# Shaping an antibody Fv against a bacterial NifU domain

The starting design is an antibody Fv that sits against a helical face of a bacterial NIF system FeS cluster assembly NifU C-terminal domain-containing protein.

Target: MSLLDQVEAALDTIRPYLLTDGGNVSVEEITPENVVKLKLLGACGSCPMSIMTLKAGIEEAIKKAVPEITGVEAVNLTDIDDPNAVLPENLR

Starting design: VH: QVQLVQSGAELKKPGSSVKVSCKASGYTFTKYYMNWVKQAPGQGLEWIGRIVVFDGSTHYNQDFKDKATLTVDKSTNTAYMELSSLRSEDTAVYYCARQIFQHFPDWGQGTLVTVSS VL: DIQMTQSPSTLSASVGDRVTITCKASENIDVLLSWYQQKPGKAPKLLIYGAKNLETGVPSRFSGSGSGTDFTLTISSLQPDDFATYYCGQQLGFPATFGQGTKVEVK

This is the structural model for those sequences.
């Protein structure tokens, strides 16, 4: 089972929670340093307030299931840890 | 490892107040929400409310809106719950619980608050 | 409020038994249902989230199923460590709510 397959399986366990807020996630790549780069998808009515918490929850879910992963980054946001961050319009 | 360590048991008189602490470690405190749950003796679990640690905003169960006040101290990684105007029905074990998405993977050990004359 | 109703309230079982606990939500919560185990004097422990996903470190004899309003926790072969009270819970809306609990005790 590839590293990507394992990451996707981990994401599937939490996707129902994302879909409740009108969002989803796609894996764009896994770097040689085992950093998962993802794209946050869809509309999220509470996304500005929860983007930092959303990314933290996703990262924890991935790392719990796939201990080899060292980090998670969102490639479609400037600073996913910024509590004022909002999704780009093309994800809305 | 994620750890939530709560303050010790309290024995209180009716009409007084109590402030229960929950010190968090093993994760970035400001990135998650903290919840509080009541369990009266021999009873089930009753959600009190939650606090968004980053900005201090709160949501309370209607039944606790005039009873509980949730706060945080980000400098000490500590969440607090204050119970006011204590009555005998406030006797319970109170838990803090860290939220991920819509479930609670980590709980404090509980704080027994006993209210008696 | 979303009411969570568990059945049975108490269940007597022997080691090796297959145990089934049900939880019914008063409205559709999709798969956003969690199961917790609690032993006397201890905090609740998350077993299952998203109706069917085992939390890390939970034995594979535990399984969950269901969606919408009807959910089931199954212990395939009861072990001595499994005598406890079990709660279902949801936090889809406010307030978060739990079932009243199911005590699994020695027959």
């Amino acid at each position: 089972m590839s590293l990507l397959d394992q990451v996707e399986a981990a994401l599937d366990t939490i996707r129902p929670y994302l879909l409740t807020d009108g969002g989803n996630v796609s894996v764009e790549e896994i770097t040689p340093e085992n950093v998962v780069k993802l794209k946050l998808l869809g509309a999220c009515g509470s996304c500005p307030m929860s983007i930092m918490t959303l990314k933290a929850g996703i990262e924890e879910a991935i790392k719990k299931a796939v201990p080899e992963i060292t980090g998670v980054e969102a490639v479609n946001l400037t600073d996913i840890d910024d509590p004022n961050a909002v999704l780009p319009e093309n994800l809305r | 490892q994620v750890q939530l360590v709560q303050s010790g048991a309290e024995l209180k008189k009716p009409g007084s107040s109590v402030k229960v602490s929950c010190k968090a470690s093993g994760y970035t405190f400001t990135k998650y929400y903290m919840n509080w749950v009541k369990q009266a003796p021999g009873q089930g679990l009753e959600w009190i409310g939650r606090i968004v640690v980053f900005d201090g905003s709160t949501h309370y169960n209607q039944d606790f809106k005039d009873k509980a006040t949730l706060t945080v101290d980000k400098s000490t990684n500590t969440a607090y719950m204050e119970l006011s105007s204590l009555r005998s029905e406030d006797t319970a074990v109170y838990y803090c619980a860290r939220q991920i998405f819509q479930h609670f993977p980590d709980w404090g050990q509980g704080t027994l608050v006993t209210v008696s004359s | 409020d979303i009411q969570m109703t568990q059945s049975p309230s108490t269940l007597s079982a022997s080691v090796g038994d297959r145990v089934t606990i049900t939880c019914k939500a008063s409205e559709n919560i999709d798969v956003l249902l969690s199961w917790y185990q609690q032993k006397p004097g201890k905090a609740p422990k998350l077993l299952i989230y998203g109706a069917k996903n085992l939390e890390t470190g939970v034995p594979s004899r535990f399984s969950g199923s269901g969606s919408g309003t009807d959910f089931t926790l199954t212990i395939s072969s009861l072990q001595p460590d499994d005598f406890a009270t079990y709660y279902c819970g949801q936090q889809l809306g406010f307030p978060a709510t739990f079932g009243q609990g199911t005590k699994v005790e020695v027959k």

Numbering is sequential along each chain, and binder residues are marked VH or VL. At the centre, VH F101 rests against target I14, Y17, G57 and I58, and both chains gather around target Y17. CDR-H1 and CDR-H2 cover target M52, T53 and A56, while VL reaches target T13, P16 and T20. Salt bridges join VH R98 to target E60 and VL E55 to target K64.

However believable, all structures and binding effects here are computed, not measured. Each mutant is made from and compared with the reference, the best design so far.

## 1. VL G50->L

Problem: What does VL G50->L do in CDR-L2?

Solution: Predicted binding is weaker, so glycine stays. Leucine touches target I14, P16 and Y17, but glycine's backbone hydrogen bond to Y17 disappears. VL V31 and L32 also lose contacts, suggesting that the added bulk displaces its neighbours.

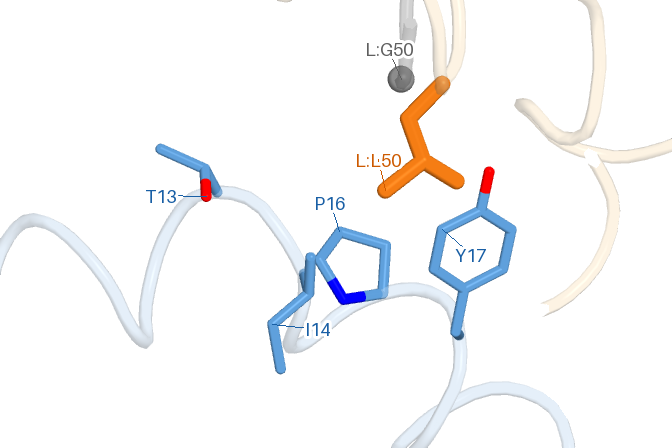
VL G50->L near target T13, I14, P16 and Y17, with the old residue gray, the new orange and the target blue. The close-ups each come from a single predicted structure, whose polar contacts are dashed; the text follows the consensus of the predictions, so the two can differ.

## 2. VH Q102->S

Problem: How does VH Q102->S fare in CDR-H3?

Solution: It underperforms badly in silico and is dropped. Glutamine lies against target Y17. Serine may be too short to reach, though the mutant cannot be placed reliably enough to tell.

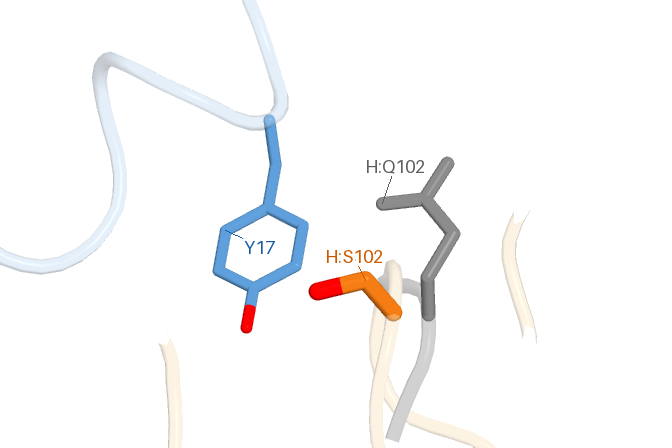
VH Q102->S overlaid on the reference pose, with target Y17.

## 3. VH R98->S and VL L32->F

Problem: What follows from VH R98->S in CDR-H3 together with VL L32->F in CDR-L1?

Solution: The pair is predicted to be very damaging and is discarded. No dependable pose emerges. Serine cannot keep arginine's salt bridge to target E60, and phenylalanine may fit poorly where leucine meets target P16, Y17 and T20. Either could be responsible.

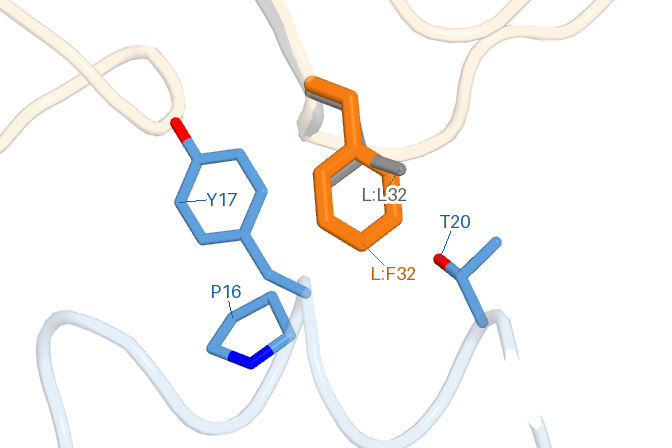
VL L32->F overlaid on the reference pose, with target P16, Y17 and T20.

## 4. VH H103->F

Problem: What is the effect of VH H103->F in CDR-H3?

Solution: The mutant outperforms the reference in silico and replaces it. Phenylalanine gives up histidine's hydrogen bond to target Y17 but still packs there, so ring contact appears to matter more than that bond.

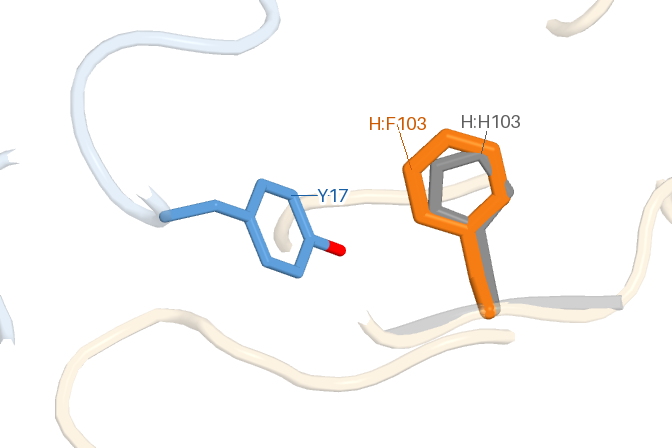
VH H103->F beside target Y17.

## 5. VH Y33->N and VL L32->F

Problem: How does VH Y33->N in CDR-H1 perform alongside VL L32->F?

Solution: Predicted binding is much weaker, and neither change is kept. In the reference, VH Y33 touches target M49 and T53 and hydrogen-bonds to the backbone of target S50. Asparagine probably cannot cover that patch, but the pose is uncertain and the VL change may contribute.

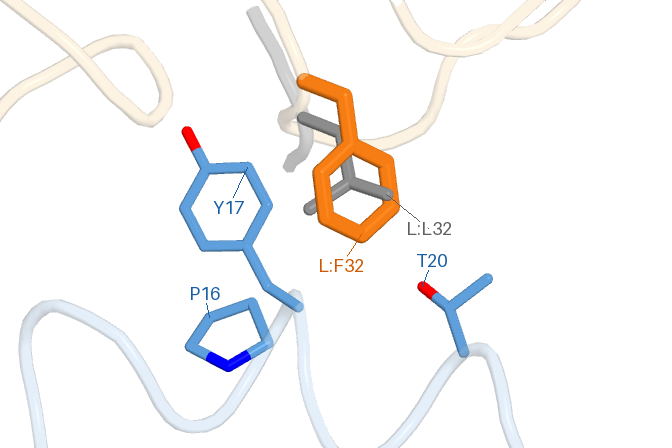
VL L32->F with target P16, Y17 and T20.

## 6. VH F54->Y and VL L32->F

Problem: What happens when VH F54->Y in CDR-H2 accompanies VL L32->F?

Solution: The mutant greatly underperforms in silico, so the reference stands. Tyrosine keeps the contacts with target M52 and P83, and VH F101 gains target M49. VL F32 holds target P16 and Y17 but loses T20. Suspicion falls on the VL change, shared by three large setbacks, although it is not tested alone.

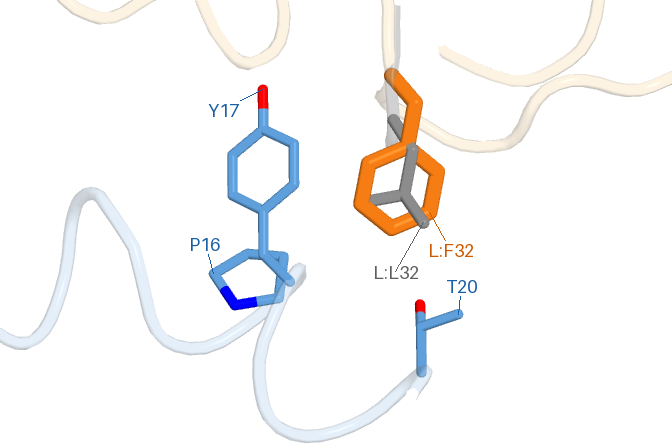
VL L32->F beside target P16, Y17 and T20.

## 7. VH F103->Y and VL L92->R

Problem: What comes of VH F103->Y combined with VL L92->R in CDR-L3?

Solution: Together they are predicted to be advantageous, and both carry forward. Tyrosine preserves the packing against target Y17, while arginine only grazes target T20, where leucine packed. VH D106 is no longer close to the like-charged target E60, which may help, but neither change can be credited alone.

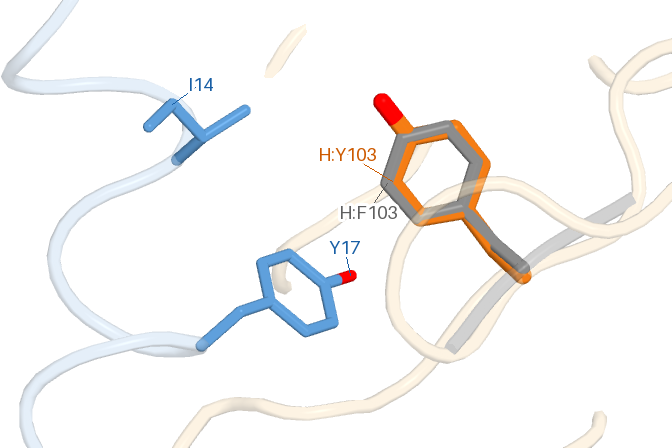
VH F103->Y with target I14 and Y17.

## 8. VH F54->H

Problem: How does CDR-H2 respond to VH F54->H?

Solution: Predicted binding is about the same, and phenylalanine stays. Both rings lie against target M52 and P83, so this spot seems to accept some polarity.

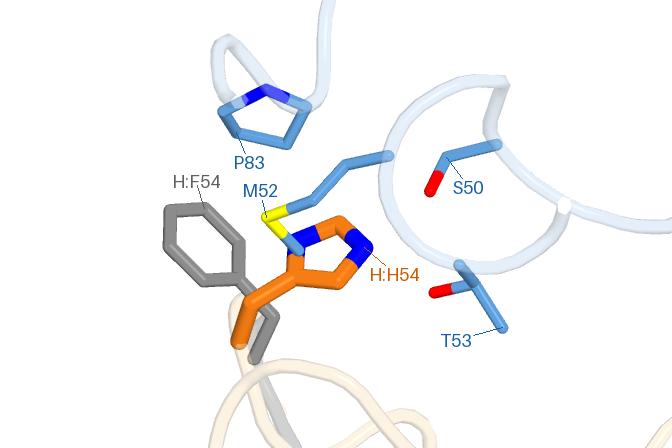
VH F54->H with target S50, M52, T53 and P83.

## 9. VH I100->K and VL G50->L

Problem: What results from VH I100->K in CDR-H3 plus VL G50->L?

Solution: The combination is predicted to be severely damaging and is set aside. Isoleucine's packing against target G57 and E60 and glycine's bond to target Y17 give way to an unresolved pose. Since VL G50->L underperforms by itself, lysine's share is unknown.

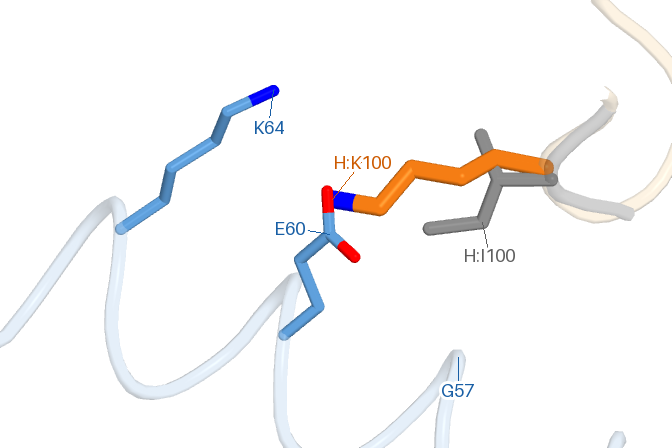
VH I100->K overlaid on the reference pose, with target G57, E60 and K64.

## 10. VH Y32->F and VH Q102->K

Problem: How do VH Y32->F in CDR-H1 and VH Q102->K fare together?

Solution: Predicted binding is stronger, making this the new reference. Phenylalanine stays against target A56 but loses the hydrogen bonds to its backbone and to target E60. Lysine retains target Y17, adds T20 and forms a salt bridge with D21. That bridge plausibly outweighs the lost bonds and the return of VH D106 near target E60, though the changes are not separated.

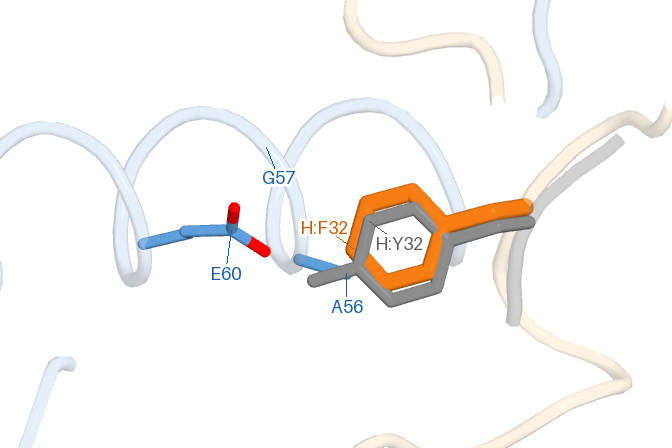
VH Y32->F with target A56, G57 and E60.

## 11. VL R92->N

Problem: What does VL R92->N do in CDR-L3?

Solution: It is predicted to be tolerated without gain, so arginine remains. Either residue merely brushes target T20. Elsewhere, VH Y33 gains contacts with target M49 and S50, while VH I100 loses target G57.

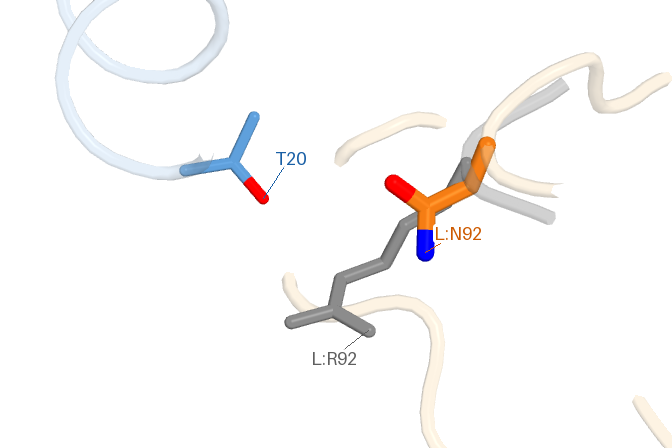
VL R92->N beside target T20.

## 12. VH F54->H

Problem: How does VH F54->H perform in the current reference?

Solution: The mutant roughly ties in silico and is not adopted. Histidine again matches phenylalanine's contacts with target M52 and P83.

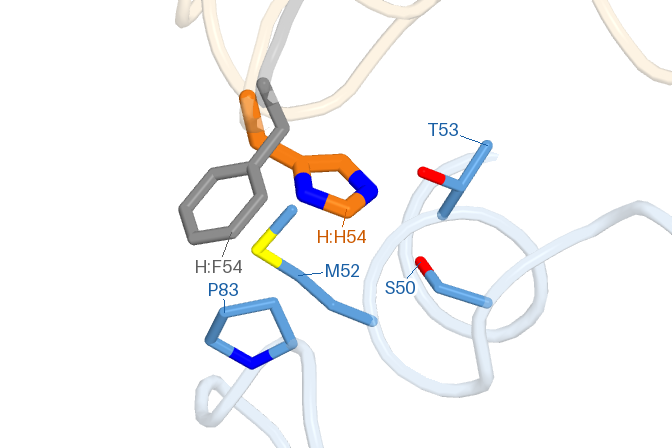
VH F54->H near target S50, M52, T53 and P83.

## 13. VH F101->Y

Problem: What is the effect of VH F101->Y in CDR-H3?

Solution: Predicted binding is far weaker, and phenylalanine is retained. Its ring nestles among target I14, Y17, L18, G57 and I58. The mutant has no trustworthy pose, but an added hydroxyl probably lacks room or a partner in this largely nonpolar pocket.

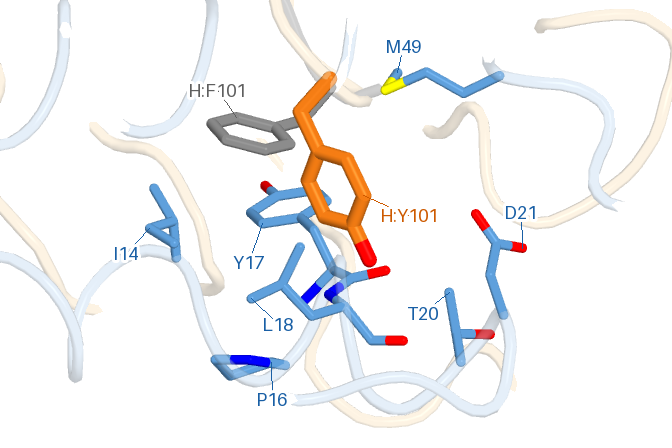
VH F101->Y overlaid on the reference pose, with target I14, P16, Y17, L18, T20, D21 and M49.

## 14. VH F101->H

Problem: What happens with VH F101->H?

Solution: It underperforms sharply in silico and is rejected. Its placement is also uncertain. With both a smaller and a larger polar ring faring poorly, the pocket around target I14, L18 and I58 seems to need a nonpolar occupant.

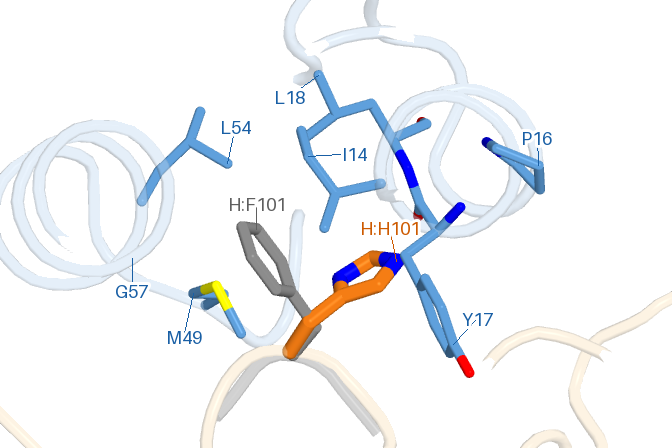
VH F101->H overlaid on the reference pose, with target I14, P16, Y17, L18, M49, L54 and G57.

## 15. VL T56->E

Problem: How does VL T56->E fare in CDR-L2?

Solution: Predicted binding hardly moves, and threonine stays. Threonine rests against target K64, whereas glutamate makes only glancing contact and forms no salt bridge despite its opposite charge.

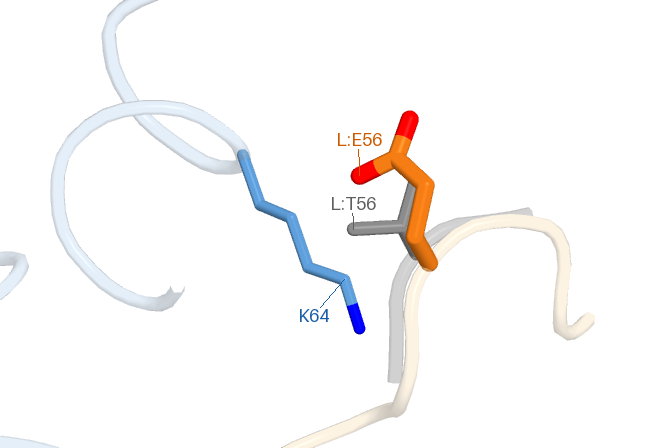
VL T56->E beside target K64.

## 16. VL R92->K

Problem: What follows from VL R92->K?

Solution: The change is predicted to be tolerated but no better, leaving the reference in place. Like arginine, lysine scarcely reaches target T20, which may explain the indifference.

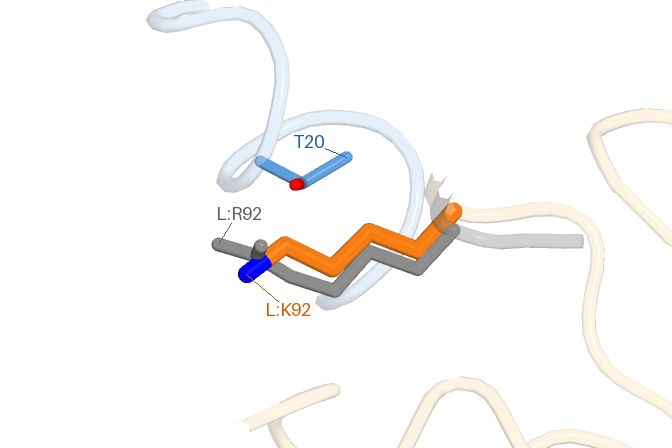
VL R92->K beside target T20.

## 17. VH I100->L

Problem: What does VH I100->L do in CDR-H3?

Solution: The mutant outperforms in silico and becomes the reference. Leucine meets target G57 and E60, as isoleucine does. One like-charge pairing, VH D106 with target E60, gives way to another, VH R98 with target K64. These contacts do not clearly explain the gain.

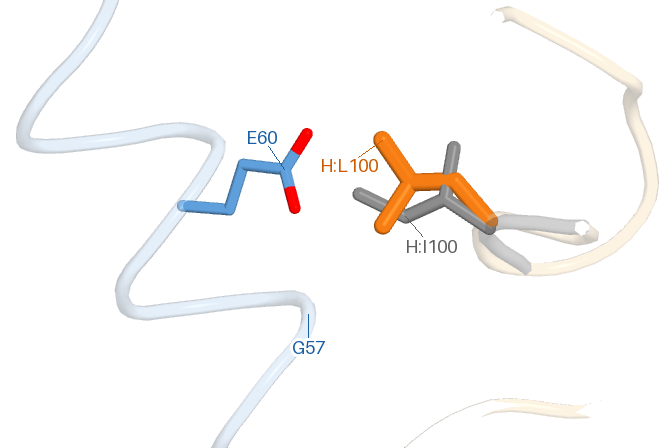
VH I100->L with target G57 and E60.

## What this target wants from a binder

Mutant 17 is the best design, far outperforming the start in silico with a confidently modelled interface. It carries VH Y32->F, I100->L, Q102->K and H103->Y, plus VL L92->R.

Final design: VH: QVQLVQSGAELKKPGSSVKVSCKASGYTFTKFYMNWVKQAPGQGLEWIGRIVVFDGSTHYNQDFKDKATLTVDKSTNTAYMELSSLRSEDTAVYYCARQLFKYFPDWGQGTLVTVSS VL: DIQMTQSPSTLSASVGDRVTITCKASENIDVLLSWYQQKPGKAPKLLIYGAKNLETGVPSRFSGSGSGTDFTLTISSLQPDDFATYYCGQQRGFPATFGQGTKVEVK

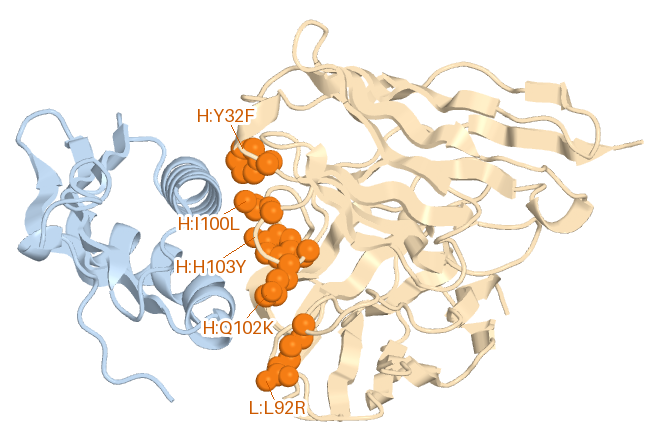
The final complex, with the target pale blue, the binder pale orange and side chains that differ from the start as orange spheres.

The predictions favor an interface centred on CDR-H3: phenylalanine at VH 101 in the nonpolar pocket, leucine at VH 100, and phenylalanine or tyrosine at VH 103 against target Y17. A long, positive side chain at VH 102 reaches target D21 and is favored in company with VH F32. Around this core, the best design retains VH Y33, VL L32, VL G50 and the salt bridges from VH R98 and VL E55.

The predictions disfavor polar rings at VH 101, serine at VH 102 and bulk at VL 50. Phenylalanine at VL 32 is probably best avoided, while VH Y33->N, R98->S and I100->K are suspect only from paired changes. VH 54, VL 56 and VL 92 tolerate the single changes tried, with no predicted benefit.